Q: What is the target, and where does the binder sit?

A: It is component IIB of a PTS family galactitol porter from Cutibacterium avidum. The binder, an antibody Fv, covers a loop and parts of nearby strands and helices.

Q: The target sequence is: MDEIRLASWRNPLVGHIQGQRGFPEGGVVTMIEKKILVCCGTGIATSVQVANKLQRLLRERGVNAKMEHCRVAEVPRVIEEFTPDAIVSTTAVKQPNENVKMFRGVAFLTGVDEGQLADEIADALKSS

The starting Fv is: VH: QVQLVQSGAEVKKPGASVKVSCKASGYTFTDYALNWMRQAPGQGLEWMGWIDGLTGETTYADKFQGRVTFTLDTSISTAYMELSRLRSDDTAVYYCARHKFVGPTYIDYWGQGTLVTVSS VL: DVVMTQSPLSLPVTLGQPASISCRSSQSVVYTKGDTFLHWYLQKPGQSPQLLIYLVSNRASGVPDRFSGSGSGTDFTLKISRVEAEDVGVYYCMQNVQEPYTFGQGTKLEIK

A model of the two together, with the target as the first chain:
Amino acid sequence: MDEIRLASWRNPLVGHIQGQRGFPEGGVVTMIEKKILVCCGTGIATSVQVANKLQRLLRERGVNAKMEHCRVAEVPRVIEEFTPDAIVSTTAVKQPNENVKMFRGVAFLTGVDEGQLADEIADALKSS
Amino acid sequence: QVQLVQSGAEVKKPGASVKVSCKASGYTFTDYALNWMRQAPGQGLEWMGWIDGLTGETTYADKFQGRVTFTLDTSISTAYMELSRLRSDDTAVYYCARHKFVGPTYIDYWGQGTLVTVSS
Amino acid sequence: DVVMTQSPLSLPVTLGQPASISCRSSQSVVYTKGDTFLHWYLQKPGQSPQLLIYLVSNRASGVPDRFSGSGSGTDFTLKISRVEAEDVGVYYCMQNVQEPYTFGQGTKLEIK
């Protein structure tokens, strides 16, 4: 699914243009709302840094992400209240159920290929 | 197709070390953890830990902490397990096996096993 | 540690008859109210273990539909509807909901 969904912006106060195969017609950018949980090993500060970078990269790709972050040990507790659409982790984390998409977030720590990973995550979140 | 090919059998004396290799093919090495298990003759399976195929991050079962070291050579898609200060009760078949590092983390493919015999 | 207990440990079966293997965990192997990280492996004579059933009830690729898994919480069952000669070996349940990953003692299935 490589189409960009149109957002309802009948009141277009703010909009980001994200082109597929070029520029969107009429300047309409479809933004979808998703929830992302970011996990890193023992470092909360690292999780915050990854979450902030990922949120920005996803916004550039038409995804408004509500972000939460936690240590791996906290994942079972946080999932019950936050109910993420995806987990992005720099350390080992189990898929809690088939509906939660799972990604390695190491690229967001290193900077290497982070754009490609952001593309992959955005595409996965847009599919249905 | 996924393959995990391990190094050949070893015979060691007590107090020595052994290093077993596990060469992977047929999949993206860096997406998976490689786990190490062992099976003493006539016994069940015992998990020793895993190594992240991308970063080399390791986890060791408490029983082996301090005696086992996992390493990688990602350029040849190969993991290594080194067990030091060997004892006769370390005689076992040692297996490598993979699961996704992040995501569905069930172990799906195993190496053929490497017999390590520790005797005087 | 999660202790995995299998029953029976030895299972002689007449060819063509059903077989059933029980596995019990000392604590829940359910992750976050989601998936249950309970898996079954078959180790045929002289071979390494191979994945048979993952996440309680899903057959691995190439596994015949005469194999089925069921259960919940701490109590799990592997069933073979009609045992064939190629089914001989040791069956292990395994959990990896938490570290260390742990296996049952194994159930040796033999044709009598």

How should I read the comparisons?

A: All structures and outcomes are computed, with nothing measured. HC and LC mark the binder's heavy and light chains, and numbering is sequential along each chain.

Q: What does HC V102M do?

A: This CDR-H3 valine rests against target S89 and M102. Methionine ranks worse, so the start remains the working design. The variant cannot be placed reliably; perhaps the longer side chain lacks room.

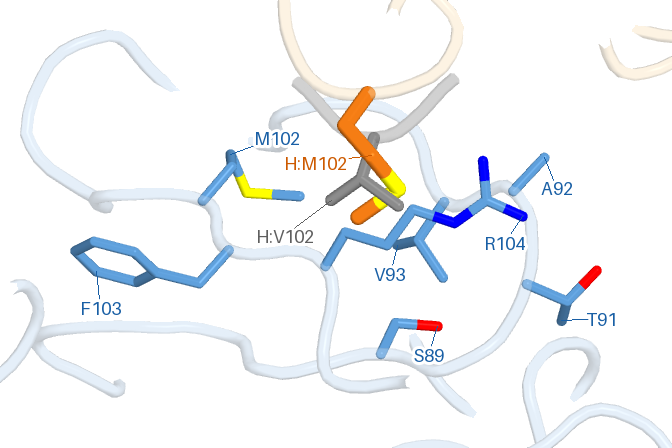
HC V102M near target S89 and M102, with the old side chain gray, the new one orange and target residues blue. In every panel, a dashed line is a polar contact in that particular model; the text goes by what most predictions agree on, which may be fewer bonds.

Q: And LC F37Y, in CDR-L1?

A: The phenylalanine lies against target K94. Tyrosine comes out ahead in the prediction and joins the working design. It keeps that contact and hydrogen bonds to the target Q95 backbone, so its added hydroxyl probably explains the gain. LC K33 also gains a salt bridge with target E80.

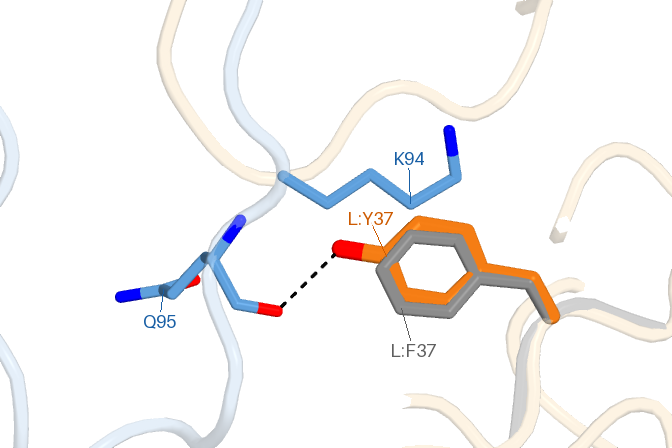
LC F37Y beside target K94 and Q95.

Q: How does HC T30Y fare?

A: This CDR-H1 threonine only grazes target R104. The ranking hardly moves, and threonine stays. Tyrosine makes equally little contact, suggesting that the side chain matters little here.

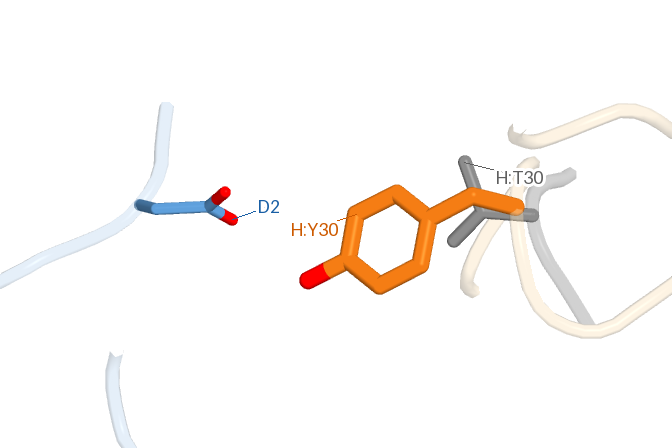
HC T30Y with target D2.

Q: What about HC P104T?

A: The proline, in CDR-H3, sits against target Q95. Threonine is computed to be strongly unfavorable and is dropped. No dependable pose emerges, but proline's ring may be needed to hold the loop's shape.

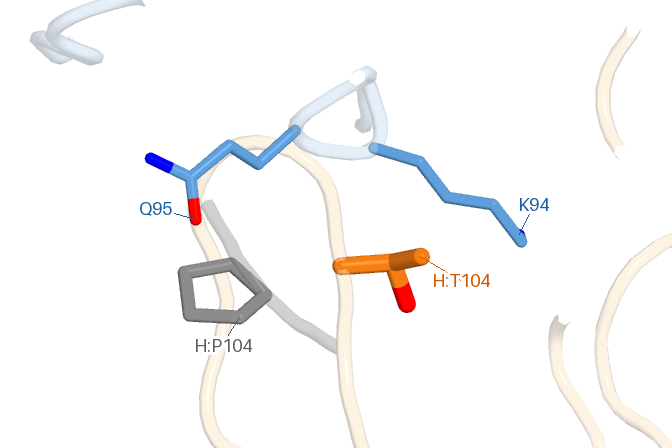
HC P104T overlaid on the earlier pose, near target K94 and Q95.

Q: And HC P104L?

A: Leucine replaces the same proline beside target Q95, and ranks far worse. Its placement is uncertain, though hydrophobic character alone seems unable to stand in for the ring.

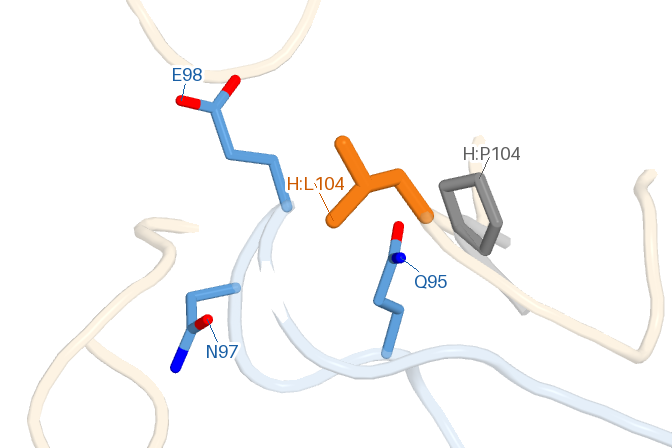
HC P104L overlaid on the earlier pose, near target Q95, N97 and E98.

Q: What happens with HC F101N?

A: This CDR-H3 phenylalanine touches target T91, A92 and R104. The modelled interaction gets much weaker, so it stays. The variant's geometry is unresolved, but a small polar amide probably cannot cover the surface that the aromatic ring does.

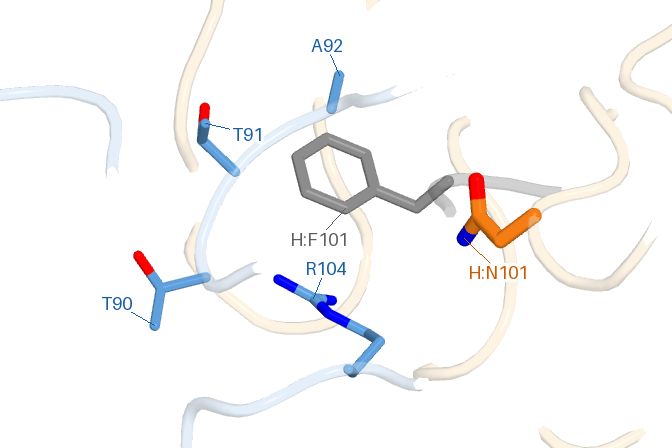
HC F101N overlaid on the earlier pose, near target T91, A92 and R104.

Q: How about HC D52W, in CDR-H2?

A: The aspartate forms a salt bridge with target R104. Tryptophan falls far behind in the prediction and is not kept. There is no trustworthy pose; losing the negative charge and adding bulk are both plausible causes.

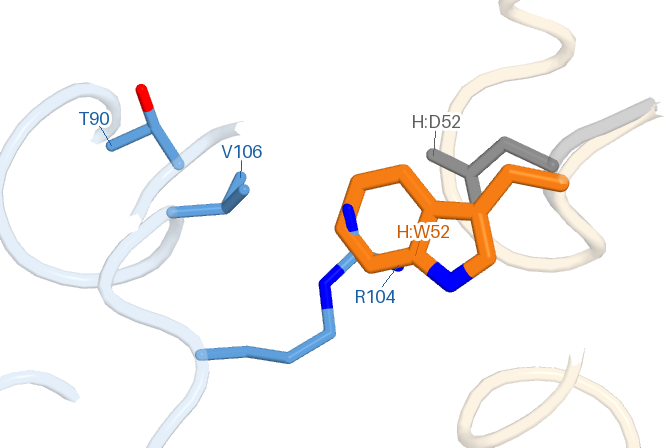
HC D52W overlaid on the earlier pose, near target R104 and V106.

Q: And nearby HC L54D?

A: The leucine leans on target R104 and V106. This design ranks far worse, so leucine remains. With the binding geometry uncertain, lost nonpolar contact is only a tentative explanation.

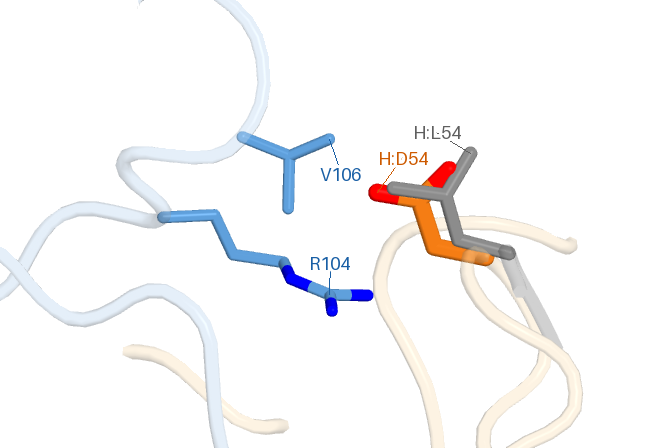
HC L54D overlaid on the earlier pose, near target R104 and V106.

Q: What does LC Y31M do?

A: This CDR-L1 tyrosine lies along target K94, Q95 and P96. Methionine is computed to be highly unfavorable and is set aside. The complex is not reliably modelled, but a flexible chain may be a poor replacement for a broad, flat ring.

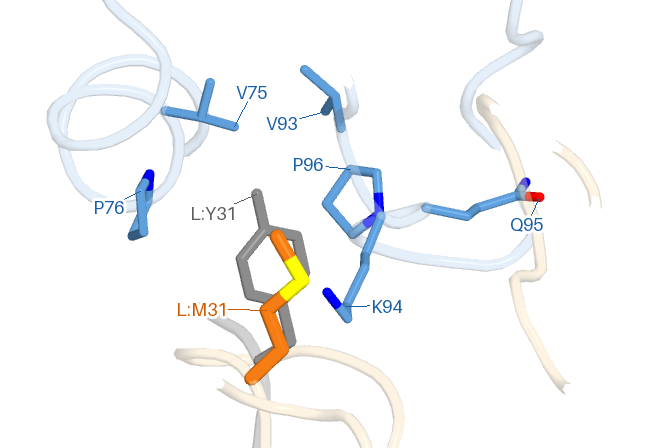
LC Y31M near target P76, K94, Q95 and P96.

Q: How does HC P104A compare?

A: It removes the proline that meets target Q95, and comes out far behind in the prediction, again without a clear pose. Small, polar and larger hydrophobic replacements all lose, which points to proline's backbone constraint.

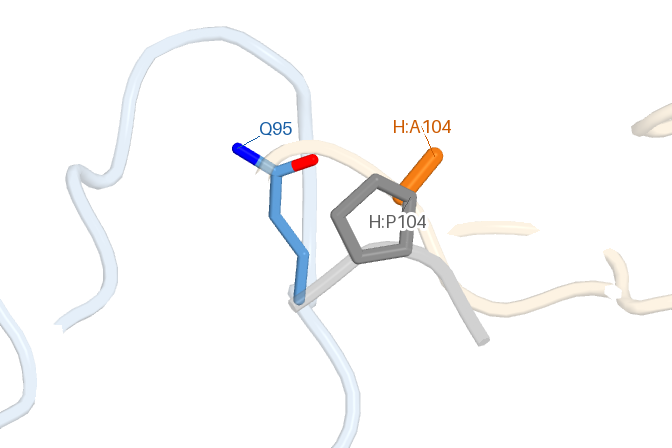
HC P104A overlaid on the earlier pose, beside target Q95.

Q: What about LC D35L?

A: This CDR-L1 aspartate touches target P96 and N97 and shares a backbone hydrogen bond with that proline. The modelled interaction gets stronger, and the working design now carries LC F37Y+D35L.

Leucine keeps those contacts and also reaches target Q95. Elsewhere, HC F101 gains a backbone hydrogen bond with target V93, and LC Y31 meets target P76. A nonpolar side chain probably settles against this loop more easily than a carboxylate, which is costly to shield from water.

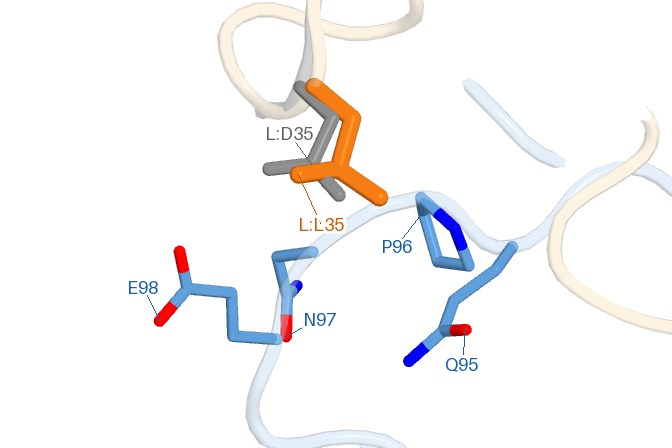
LC D35L beside target Q95, P96 and N97.

Q: And LC Y37R?

A: The tyrosine contacts target K94 and bonds to the target Q95 backbone. Arginine ranks far worse, so tyrosine stays. Both contacts survive, but the HC F101 backbone bond is lost, as are contacts from HC V102 to target F103 and LC L35 to target Q95. A positive charge beside target K94 may unsettle the wider fit.

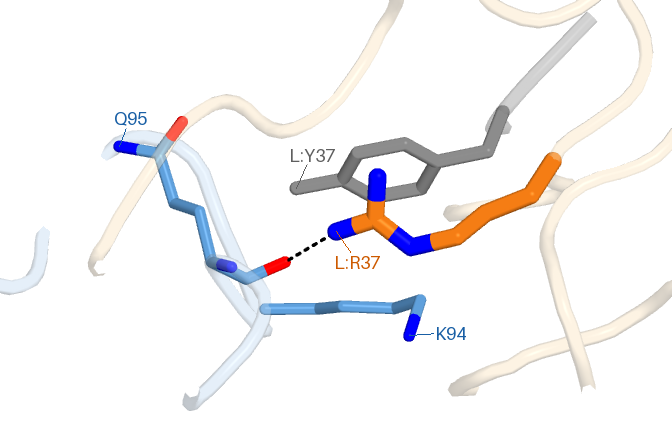
LC Y37R beside target K94 and Q95.

Q: How does LC Y31L fare?

A: The tyrosine now spans target P76, K94, Q95 and P96. Leucine comes out behind in the prediction and is dropped. Of those partners it keeps only K94. HC W50 also loses target A92, LC T32 loses target P96, and the LC K33 salt bridge goes. Leucine seems to lack the ring's reach.

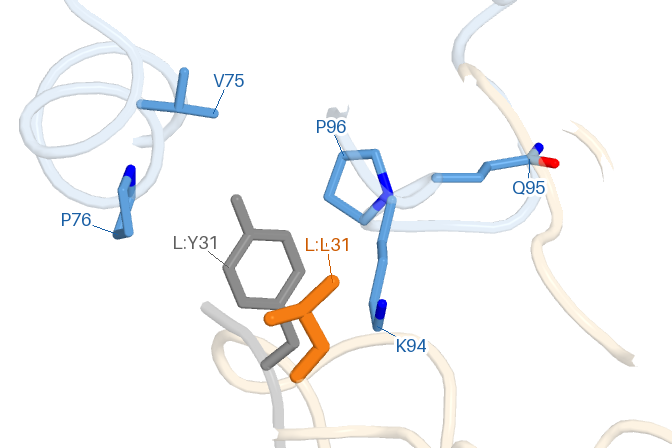
LC Y31L near target P76, K94, Q95 and P96.

Q: What does HC L54D do in the present working design?

A: The leucine still rests on target R104 and V106. This time the ranking is about level, and leucine is retained. Aspartate forms a salt bridge with target R104 but leaves target V106. The LC K33 salt bridge, the LC L35 backbone bond and the HC V102 contact with target F103 also disappear. Gains and losses may cancel. The cost of this substitution seems to depend on the surrounding design, though the contacts do not show why.

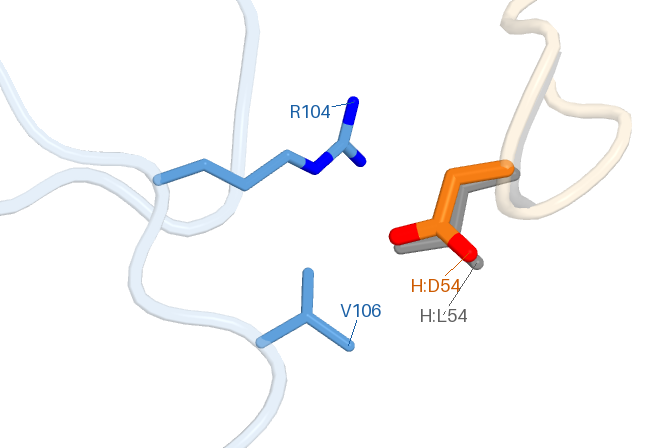
HC L54D beside target R104 and V106.

Q: And LC Y31Q?

A: It replaces the ring lying across target P76 and K94 through P96, and the modelled interaction becomes much weaker. Glutamine holds only target K94. HC W50 and LC T32 lose the same contacts as with leucine, and the HC F101 backbone bond goes. Tyrosine stays; methionine, leucine and glutamine all suggest that its broad face matters.

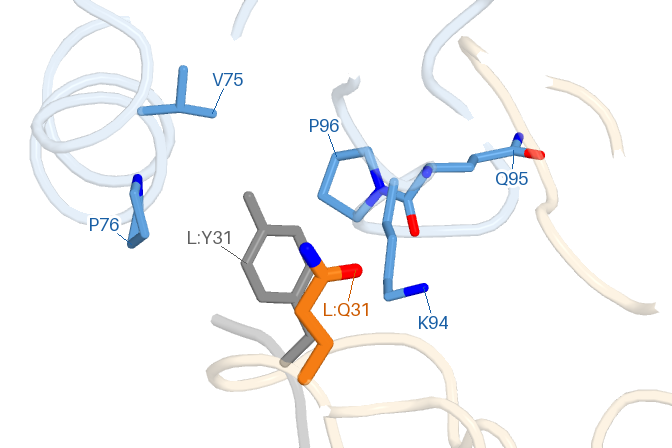
LC Y31Q near target P76, K94, Q95 and P96.

Q: What happens with LC G34D?

A: This CDR-L1 glycine just brushes target P96. Aspartate is computed to be strongly favorable and enters the working design. It lies against target N97, while the LC K33 salt bridge and LC L35 backbone bond are lost. A side chain here may add contact and restrain the loop, but the contacts alone do not explain so large a gain.

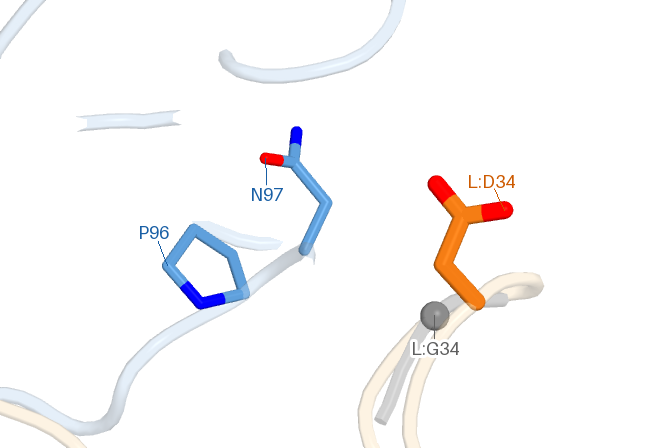
LC G34D beside target P96 and N97.

Q: How about HC G103I?

A: This CDR-H3 glycine makes backbone hydrogen bonds with target V93 and Q95. Isoleucine ranks far worse and is not kept. The pose shifts: it bonds to target Q95 and touches target Q95, N97 and E98, but no longer bonds to target V93. HC T30 and HC F101 lose backbone bonds too, and HC L54 leaves target V106. The branched side chain probably prevents the backbones from approaching closely.

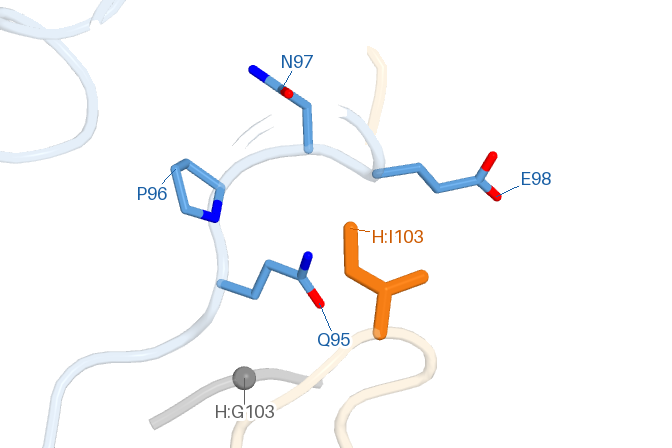
HC G103I near target Q95, N97 and E98, with the old binder overlaid on the new pose.

Q: Which design ranks best overall?

A: LC G34D+D35L+F37Y, which ranks far better than the start and has a confidently predicted interface. Its sequence is: VH: QVQLVQSGAEVKKPGASVKVSCKASGYTFTDYALNWMRQAPGQGLEWMGWIDGLTGETTYADKFQGRVTFTLDTSISTAYMELSRLRSDDTAVYYCARHKFVGPTYIDYWGQGTLVTVSS VL: DVVMTQSPLSLPVTLGQPASISCRSSQSVVYTKDLTYLHWYLQKPGQSPQLLIYLVSNRASGVPDRFSGSGSGTDFTLKISRVEAEDVGVYYCMQNVQEPYTFGQGTKLEIK

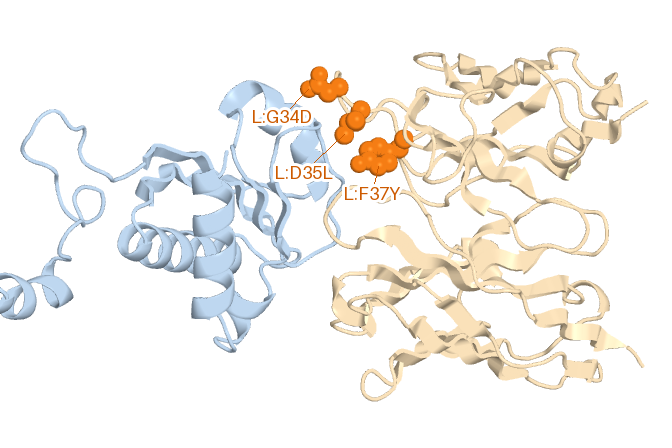
The whole complex, with the target pale blue, the binder pale orange and the LC G34D+D35L+F37Y side chains as orange spheres.

Q: What does this target want from a binder?

A: The predictions favor a close fit along the target loop from T91 to N97. In CDR-H3, that means aromatic HC F101, compact HC V102, glycine at HC 103 for backbone pairing, and proline at HC 104. Beside target R104 and V106, they favor acidic HC D52 and nonpolar HC L54, though the latter preference depends on context.

In CDR-L1, they favor the broad ring of LC Y31, aspartate at LC 34 beside target N97, leucine at LC 35, and a tyrosine at LC 37 that bonds to the target backbone. They argue against lengthening HC V102, replacing the glycine and proline pair, trading the aromatic rings at HC 101 or LC 31 for nonaromatic side chains, swapping HC D52 for neutral bulk, or placing arginine beside target K94.